The target is a bacterial antibiotic biosynthesis monooxygenase.

Target sequence: MTVPVVAIFEVNVGAEETVEALFRGVIETTLTEEGCISYQLNRDAENPRRFVWTEEWASRELLQKHIEAPHIAALFEALPQYLTSSEVIALTPIAGGKAQG

Starting minibinder sequence: SKEQRDINRLRREVERILREIRRLIRIFESPKEPIDFERFGRVFIKIAKSVIDLDDIDQAAIPGEKRRVREVDRLIKEAFRLNRDLFRAAHENS

Here is the predicted structure of the unmutated complex.
């Protein structure tokens, strides 16, 4: 059973581009990680200071390994000075799936 | 049971995280030294780990254990709420 994740970050006024650059810096490496099924950075369409990650991981163990990875540790050393809030929600899939082609 | 022991261990870890957040808030409300944003990052990772650990335990928990799982979930949510207060204290006093 996969692990969907939603991570929500609100940033300081004026920090939008700086935080987006920090977030972009981890995407390519994360997409190569074992267990990463998807890793999408989104911005709230009505609030430019709110970023939302939508992710899917093959297992809880591989998600845990991701959270402990050096590139994520480095991100979280740089990121907090620009944040006003953060939240991570790990989900249990109930129903649904990918649409056919 | 194993699940009971795991729930109790996780509750204690989340309570430690809450105490750490509250301590940091007090420090930033009366700052005597520069704000240590790396410590914020470590707190975030601990909360995120707790979310994953609780979800794993919840998947294995029997119905009689679900109340305690929900109790730990409420503590994790409180940790996220206090972490927002921590960000505010750090930014208002930096």

All structures and binding effects described here come from computation, not measurement.

What is the predicted effect on binding of F87L, in the binder's third helix?

Result: Positive. Leucine keeps the phenylalanine's contacts with target P80, L83 and S85, giving up only T84, which suggests that a smaller hydrophobic side chain suits this patch. The mutant becomes the baseline, the best design so far, on which further substitutions are made.

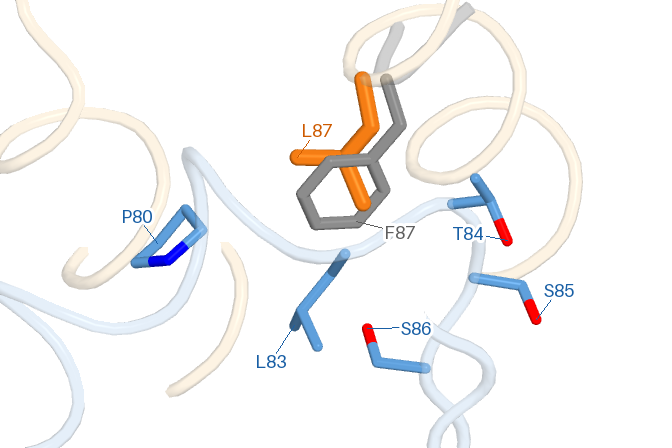
F87L beside target P80, L83, T84 and S85, with the old side chain gray, the new one orange and target residues blue. These views use one predicted model apiece and draw its polar contacts as dashes; a bond that most other predictions lack is treated as absent in the text.

Would you expect F37S/H91W, in the second and third helices, to help the binder engage the target?

Result: No, it should greatly hinder engagement. Binder F37 rests on target P80 and Q81, while binder H91 hydrogen-bonds to target N12 and the backbone of Q81 and L83. The mutant cannot be placed reliably on the target, and neither substitution can be blamed alone.

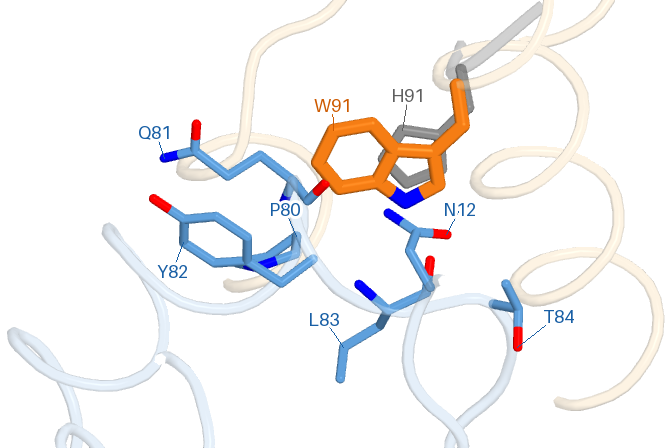
H91W, laid onto the earlier design's pose, near target N12, Q81 and L83.

Does E38K, in the second helix, give better predicted affinity than the baseline has?

Result: Yes, better predicted affinity. Both side chains touch target E77, but glutamate puts one negative charge beside another. Lysine probably helps by replacing that repulsion with attraction, although no salt bridge appears. E38K is carried forward.

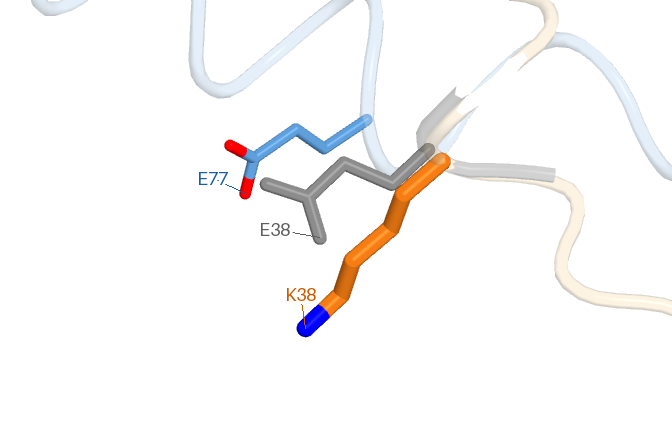
E38K beside target E77.

How is F37Y/D55Y, in the second helix, predicted to affect binding?

Result: Positively. Binder Y37 stays against target P80 and Q81. Position 55 trades a salt bridge with target R60 for contacts with V3, A90, L91 and T92 and a hydrogen bond to the L91 backbone, while binder D53 picks up a bridge to R60. The broader contact may explain the gain, but neither substitution is tested alone. Both join the baseline.

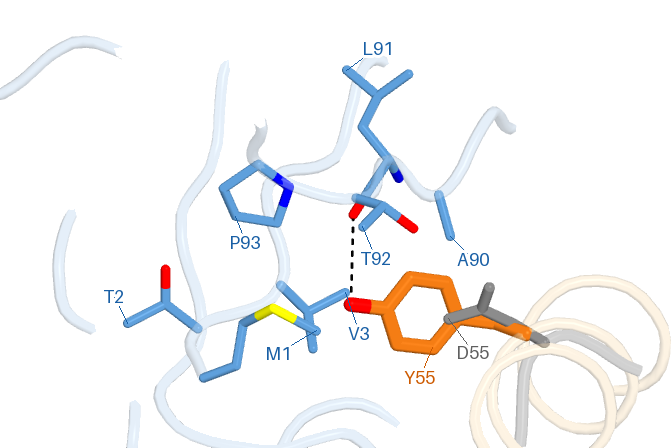
D55Y among target V3, A90, L91 and T92.

Should F80Y, in the third helix, help the binder engage the target?

Result: No, modelled engagement seems unaffected. Binder F80 lies against E87 and V88 on a target strand. Tyrosine lies against S86 and E87 and hydrogen-bonds to the V88 backbone. Other contacts shift as well, perhaps offsetting the new bond, and F80 stays.

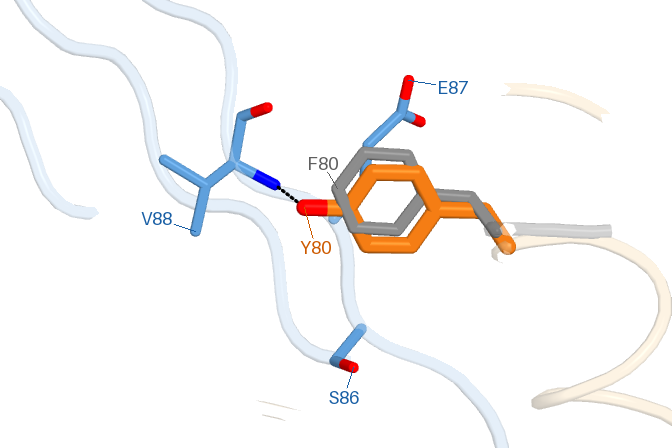
F80Y alongside target S86, E87 and V88.

Does V51A, in the second helix, improve on the baseline's predicted affinity?

Result: No, predicted affinity is poorer. Valine sits against target A90, whereas alanine only grazes V88. New contacts elsewhere, including a salt bridge from binder R88 to target E10, apparently fail to make up for the smaller hydrophobic surface.

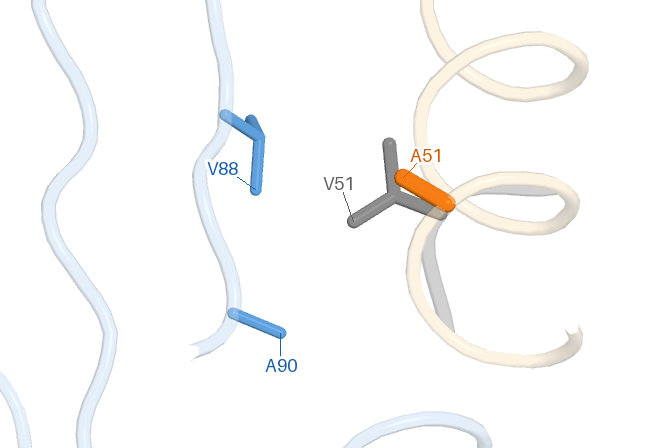
V51A near target V88 and A90.

What is the computed effect on binding of Y37M, in the second helix?

Result: Strongly negative. Methionine meets the same target residues as tyrosine, P80 and Q81, though binder D53 loses its salt bridge with target R60. The local contacts do not explain so large a drop; a flat ring may fit against proline better than a flexible chain does.

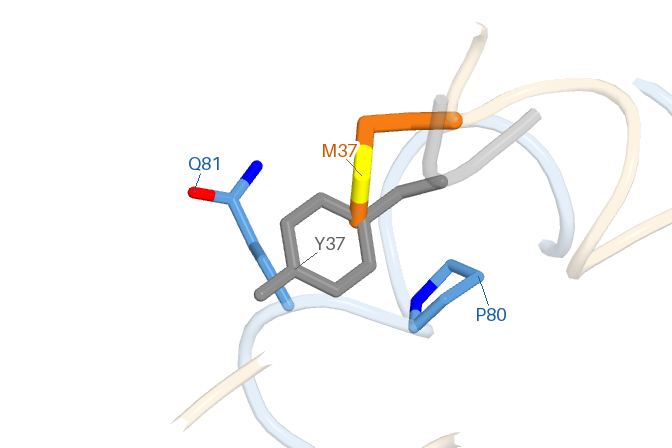
Y37M beside target P80 and Q81.

Would you expect G41Y, in the second helix, to aid engagement?

Result: No, predicted engagement is about the same. Glycine hardly reaches target F76 and P80, while tyrosine settles against A73 and F76. However, binder K38 loses contact with target E77, and binder I45 with target F76, so the ring may merely exchange one set of contacts for another. G41 stays.

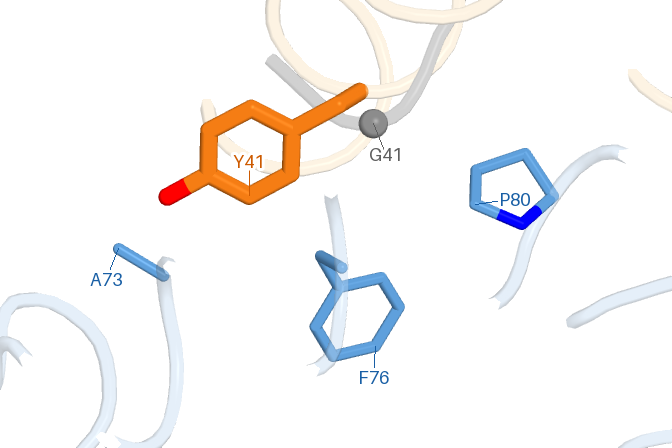
G41Y near target A73, F76 and P80.

Is I45M/I52D, in the second helix, predicted to give better affinity than the baseline?

Result: No, far poorer predicted affinity. In the baseline, binder I45 contacts target I67 and F76, and binder I52 nestles among target R60, L63, Q64 and I67. No dependable bound arrangement emerges for the mutant. Burying aspartate against hydrophobic residues is a plausible cost, but its effect cannot be separated from that of I45M.

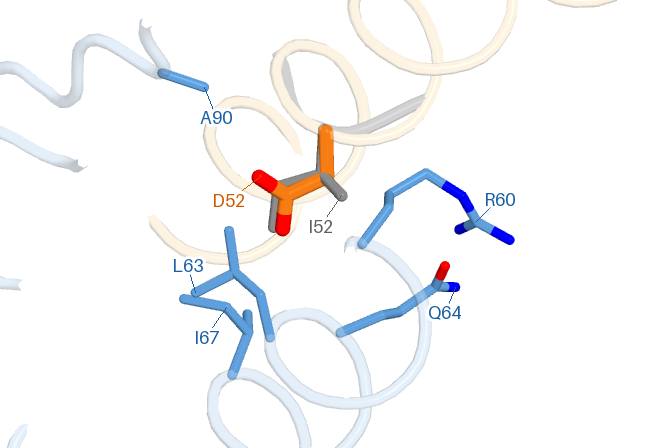
I52D, laid onto the earlier design's pose, among target R60, L63, Q64 and I67.

What effect should F44N, in the second helix, have on binding?

Result: A large negative one, as modelled. Phenylalanine spans target F9, F76, S86, E87 and V88, linking a helix to the strands. Asparagine touches F76 and hydrogen-bonds to S86, and binder D53 loses its bridge to target R60. A polar bond seems a poor substitute for filling this largely hydrophobic site.

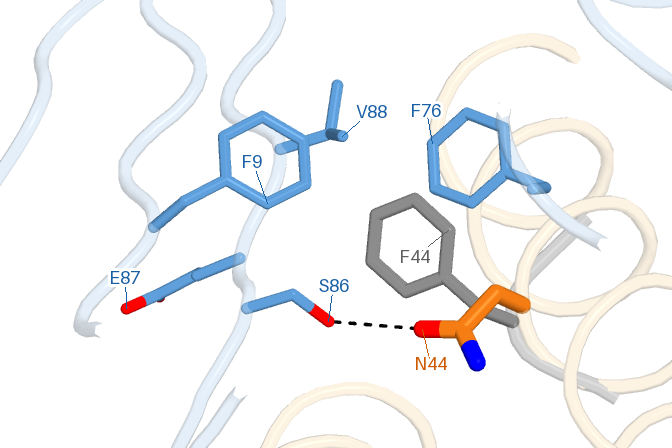
F44N among target F9, F76, S86 and V88.

Is K38Y, in the second helix, likely to help the binder engage?

Result: No, it is expected to hinder engagement. Tyrosine touches target E77 just as lysine does, but carries no charge. Taken with E38K, this suggests that the position benefits from a positive charge beyond simple contact.

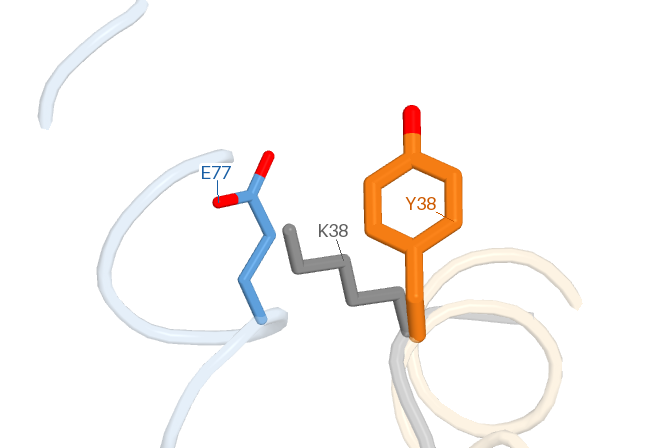
K38Y next to target E77.

Does I52V, in the second helix, raise computed affinity above the baseline's?

Result: No, computed affinity is about equal. Valine, one carbon smaller, loses target I67 but still meets R60, L63 and Q64. The site appears to tolerate a small trim that leaves the side chain branched and hydrophobic. The baseline keeps I52.

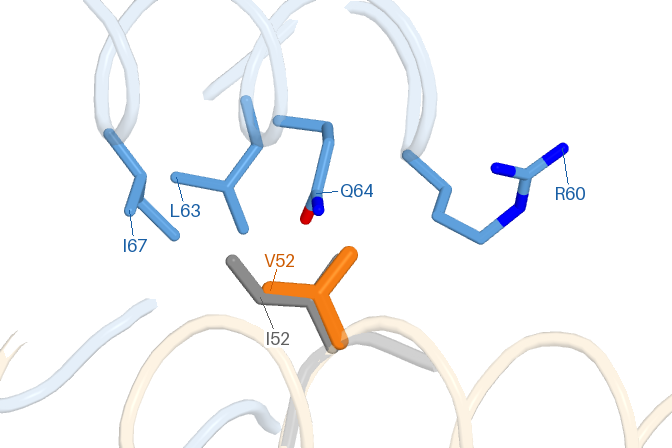
I52V among target R60, L63, Q64 and I67.

What is the predicted effect of F44S on binding?

Result: Negative. Of the target residues under this second-helix ring, serine retains only F76, leaving F9, S86, E87 and V88. Binder R84 and H91 gain hydrogen bonds elsewhere, which may be why the loss is milder than with asparagine. Both mutants point to a need for hydrophobic bulk here.

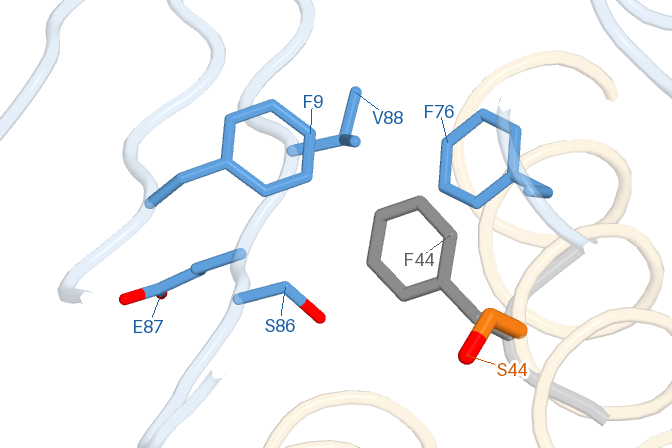
F44S among target F9, F76, S86 and V88.

Would you expect I45V/D56P, in the second helix, to help engagement?

Result: No, it is predicted to hinder engagement. Valine keeps target F76 but loses I67. Proline still touches target R60, without aspartate's salt bridge, and binder Q59 loses its hydrogen bond to target T92. Reduced packing or proline's tendency to disturb helices could be responsible; the pair does not distinguish them.

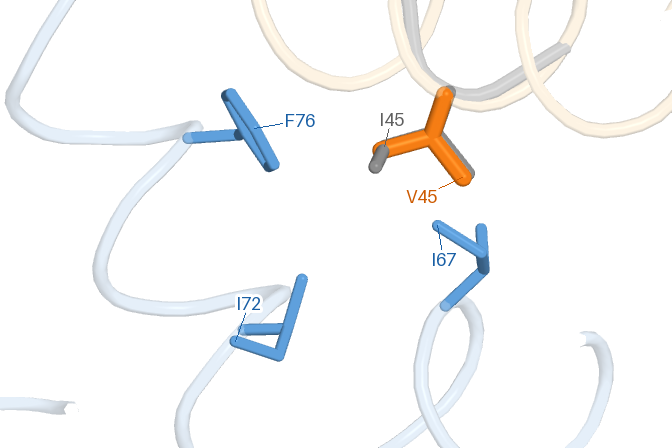
I45V near target I67, I72 and F76.

Does D56G, in the second helix, give better predicted affinity than the baseline has?

Result: Yes, predicted affinity improves. Aspartate forms a salt bridge with target R60, which glycine scarcely reaches. Binder Y55 now leans on R60, and binder R88 and H91 gain contacts, while V51 and Q59 lose theirs. These exchanges do not clearly explain the gain, but the bridge appears dispensable. D56G is carried forward.

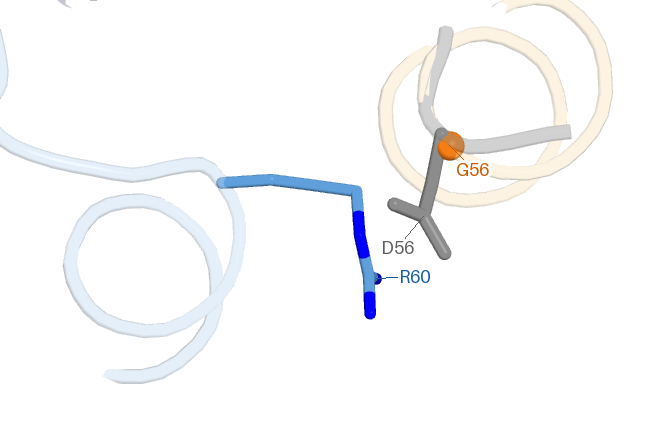
D56G beside target R60.

What is the modelled effect on binding of K38W/F80Y, in the second and third helices?

Result: Negative. Tryptophan only brushes target E77, where lysine makes firm contact. Binder Y80 again shifts from target E87 and V88 toward S86, hydrogen-bonding to the V88 backbone. Because F80Y alone is neutral on an earlier baseline, losing the lysine is the likelier cause.

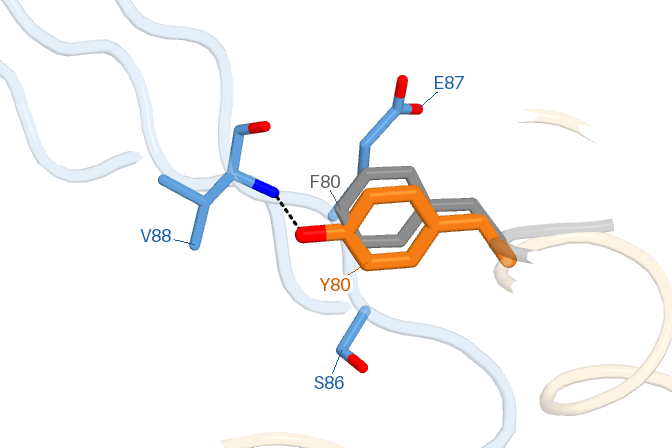
F80Y near target S86, E87 and V88.

Should F80Q, in the third helix, help the binder engage the target?

Result: No, it is expected to hinder engagement. Phenylalanine covers target E87 and V88, whereas glutamine makes only glancing contact with these and S86. Since tyrosine is tolerated, this strand surface seems to favor a broad aromatic ring.

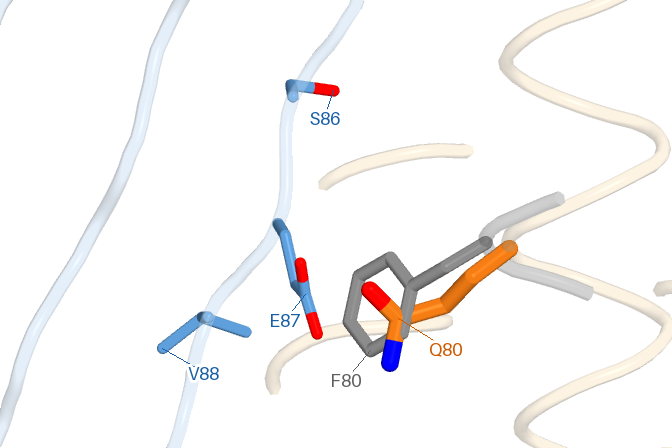
F80Q alongside target S86, E87 and V88.

Does D53A/R84Q, in the second and third helices, improve on the baseline's computed affinity?

Result: No, computed affinity is poorer. Alanine gives up the salt bridge with target R60 and finds no lasting contact. Glutamine touches target S85 as arginine does, but neighboring binder N83, L87 and R88 lose contacts along that strand. Either substitution could account for the decline.

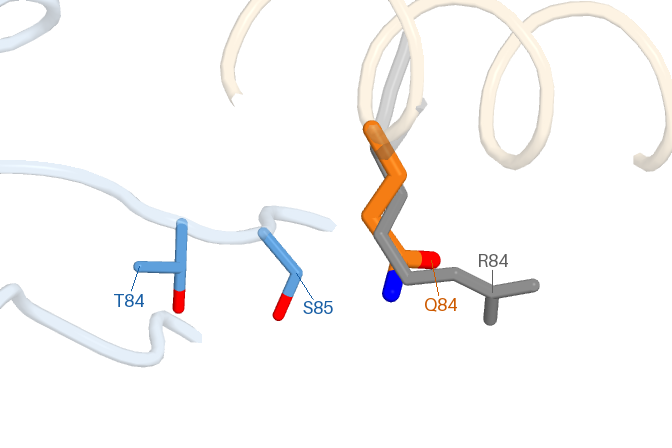
R84Q beside target T84 and S85.

What is the predicted effect on binding of F40M, in the second helix?

Result: Positive. Methionine rests on target P80 as phenylalanine does. Elsewhere, binder R42 gains a salt bridge with target E77, and binder R88 leaves target T84. The flexible side chain may let the helix settle more favorably, though the local contact does not explain the gain. F40M is kept.

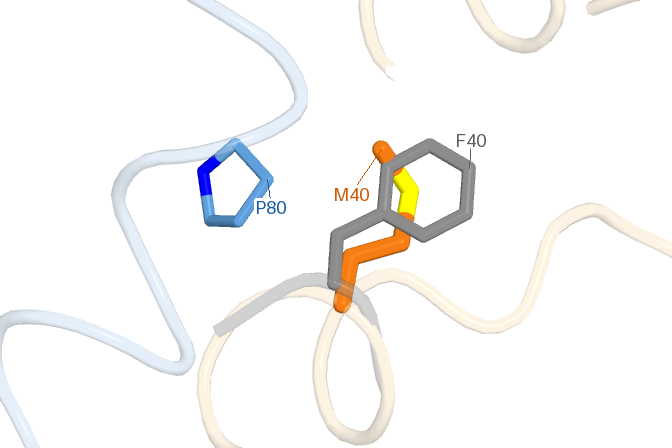
F40M next to target P80.

The best design overall carries F37Y/E38K/F40M/D55Y/D56G/F87L. It is predicted to bind far better than the start, with a confidently modelled interface.

Final sequence: SKEQRDINRLRREVERILREIRRLIRIFESPKEPIDYKRMGRVFIKIAKSVIDLYGIDQAAIPGEKRRVREVDRLIKEAFRLNRDLLRAAHENS

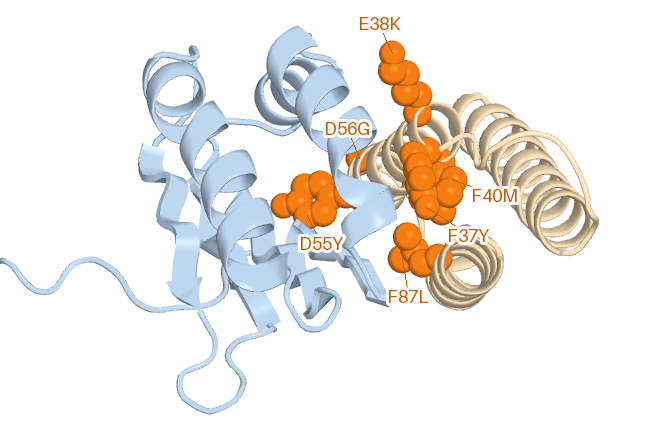
The whole final complex, with the target pale blue, the binder pale orange and side chains that differ from the start as orange spheres.

For this target, the predictions favor a hydrophobic center on the binder's second helix. Binder F44 supplies a large ring against target F9, F76 and V88, while binder I45 and I52 supply branched side chains around target I67. Valine is tolerated at binder position 52 and preferred to alanine at 51. Around target P80, the favored binder residues are an aromatic at 37, methionine at 40 and leucine at 87. Along the target's strands, the predictions favor a ring at binder position 80 and, judged together with Y37, a tyrosine at 55 that reaches the backbone of target L91.

Among charges, the predictions favor lysine at binder position 38, facing target E77, yet prefer glycine to a salt-bridging aspartate at 56. They argue against an acidic or aromatic residue at 38, small polar residues at 44, and removing the rings at 37 and 80. Aspartate at 52, proline at 56, tryptophan at 91 and D53A/R84Q also merit caution, although the evidence against them comes only from paired substitutions.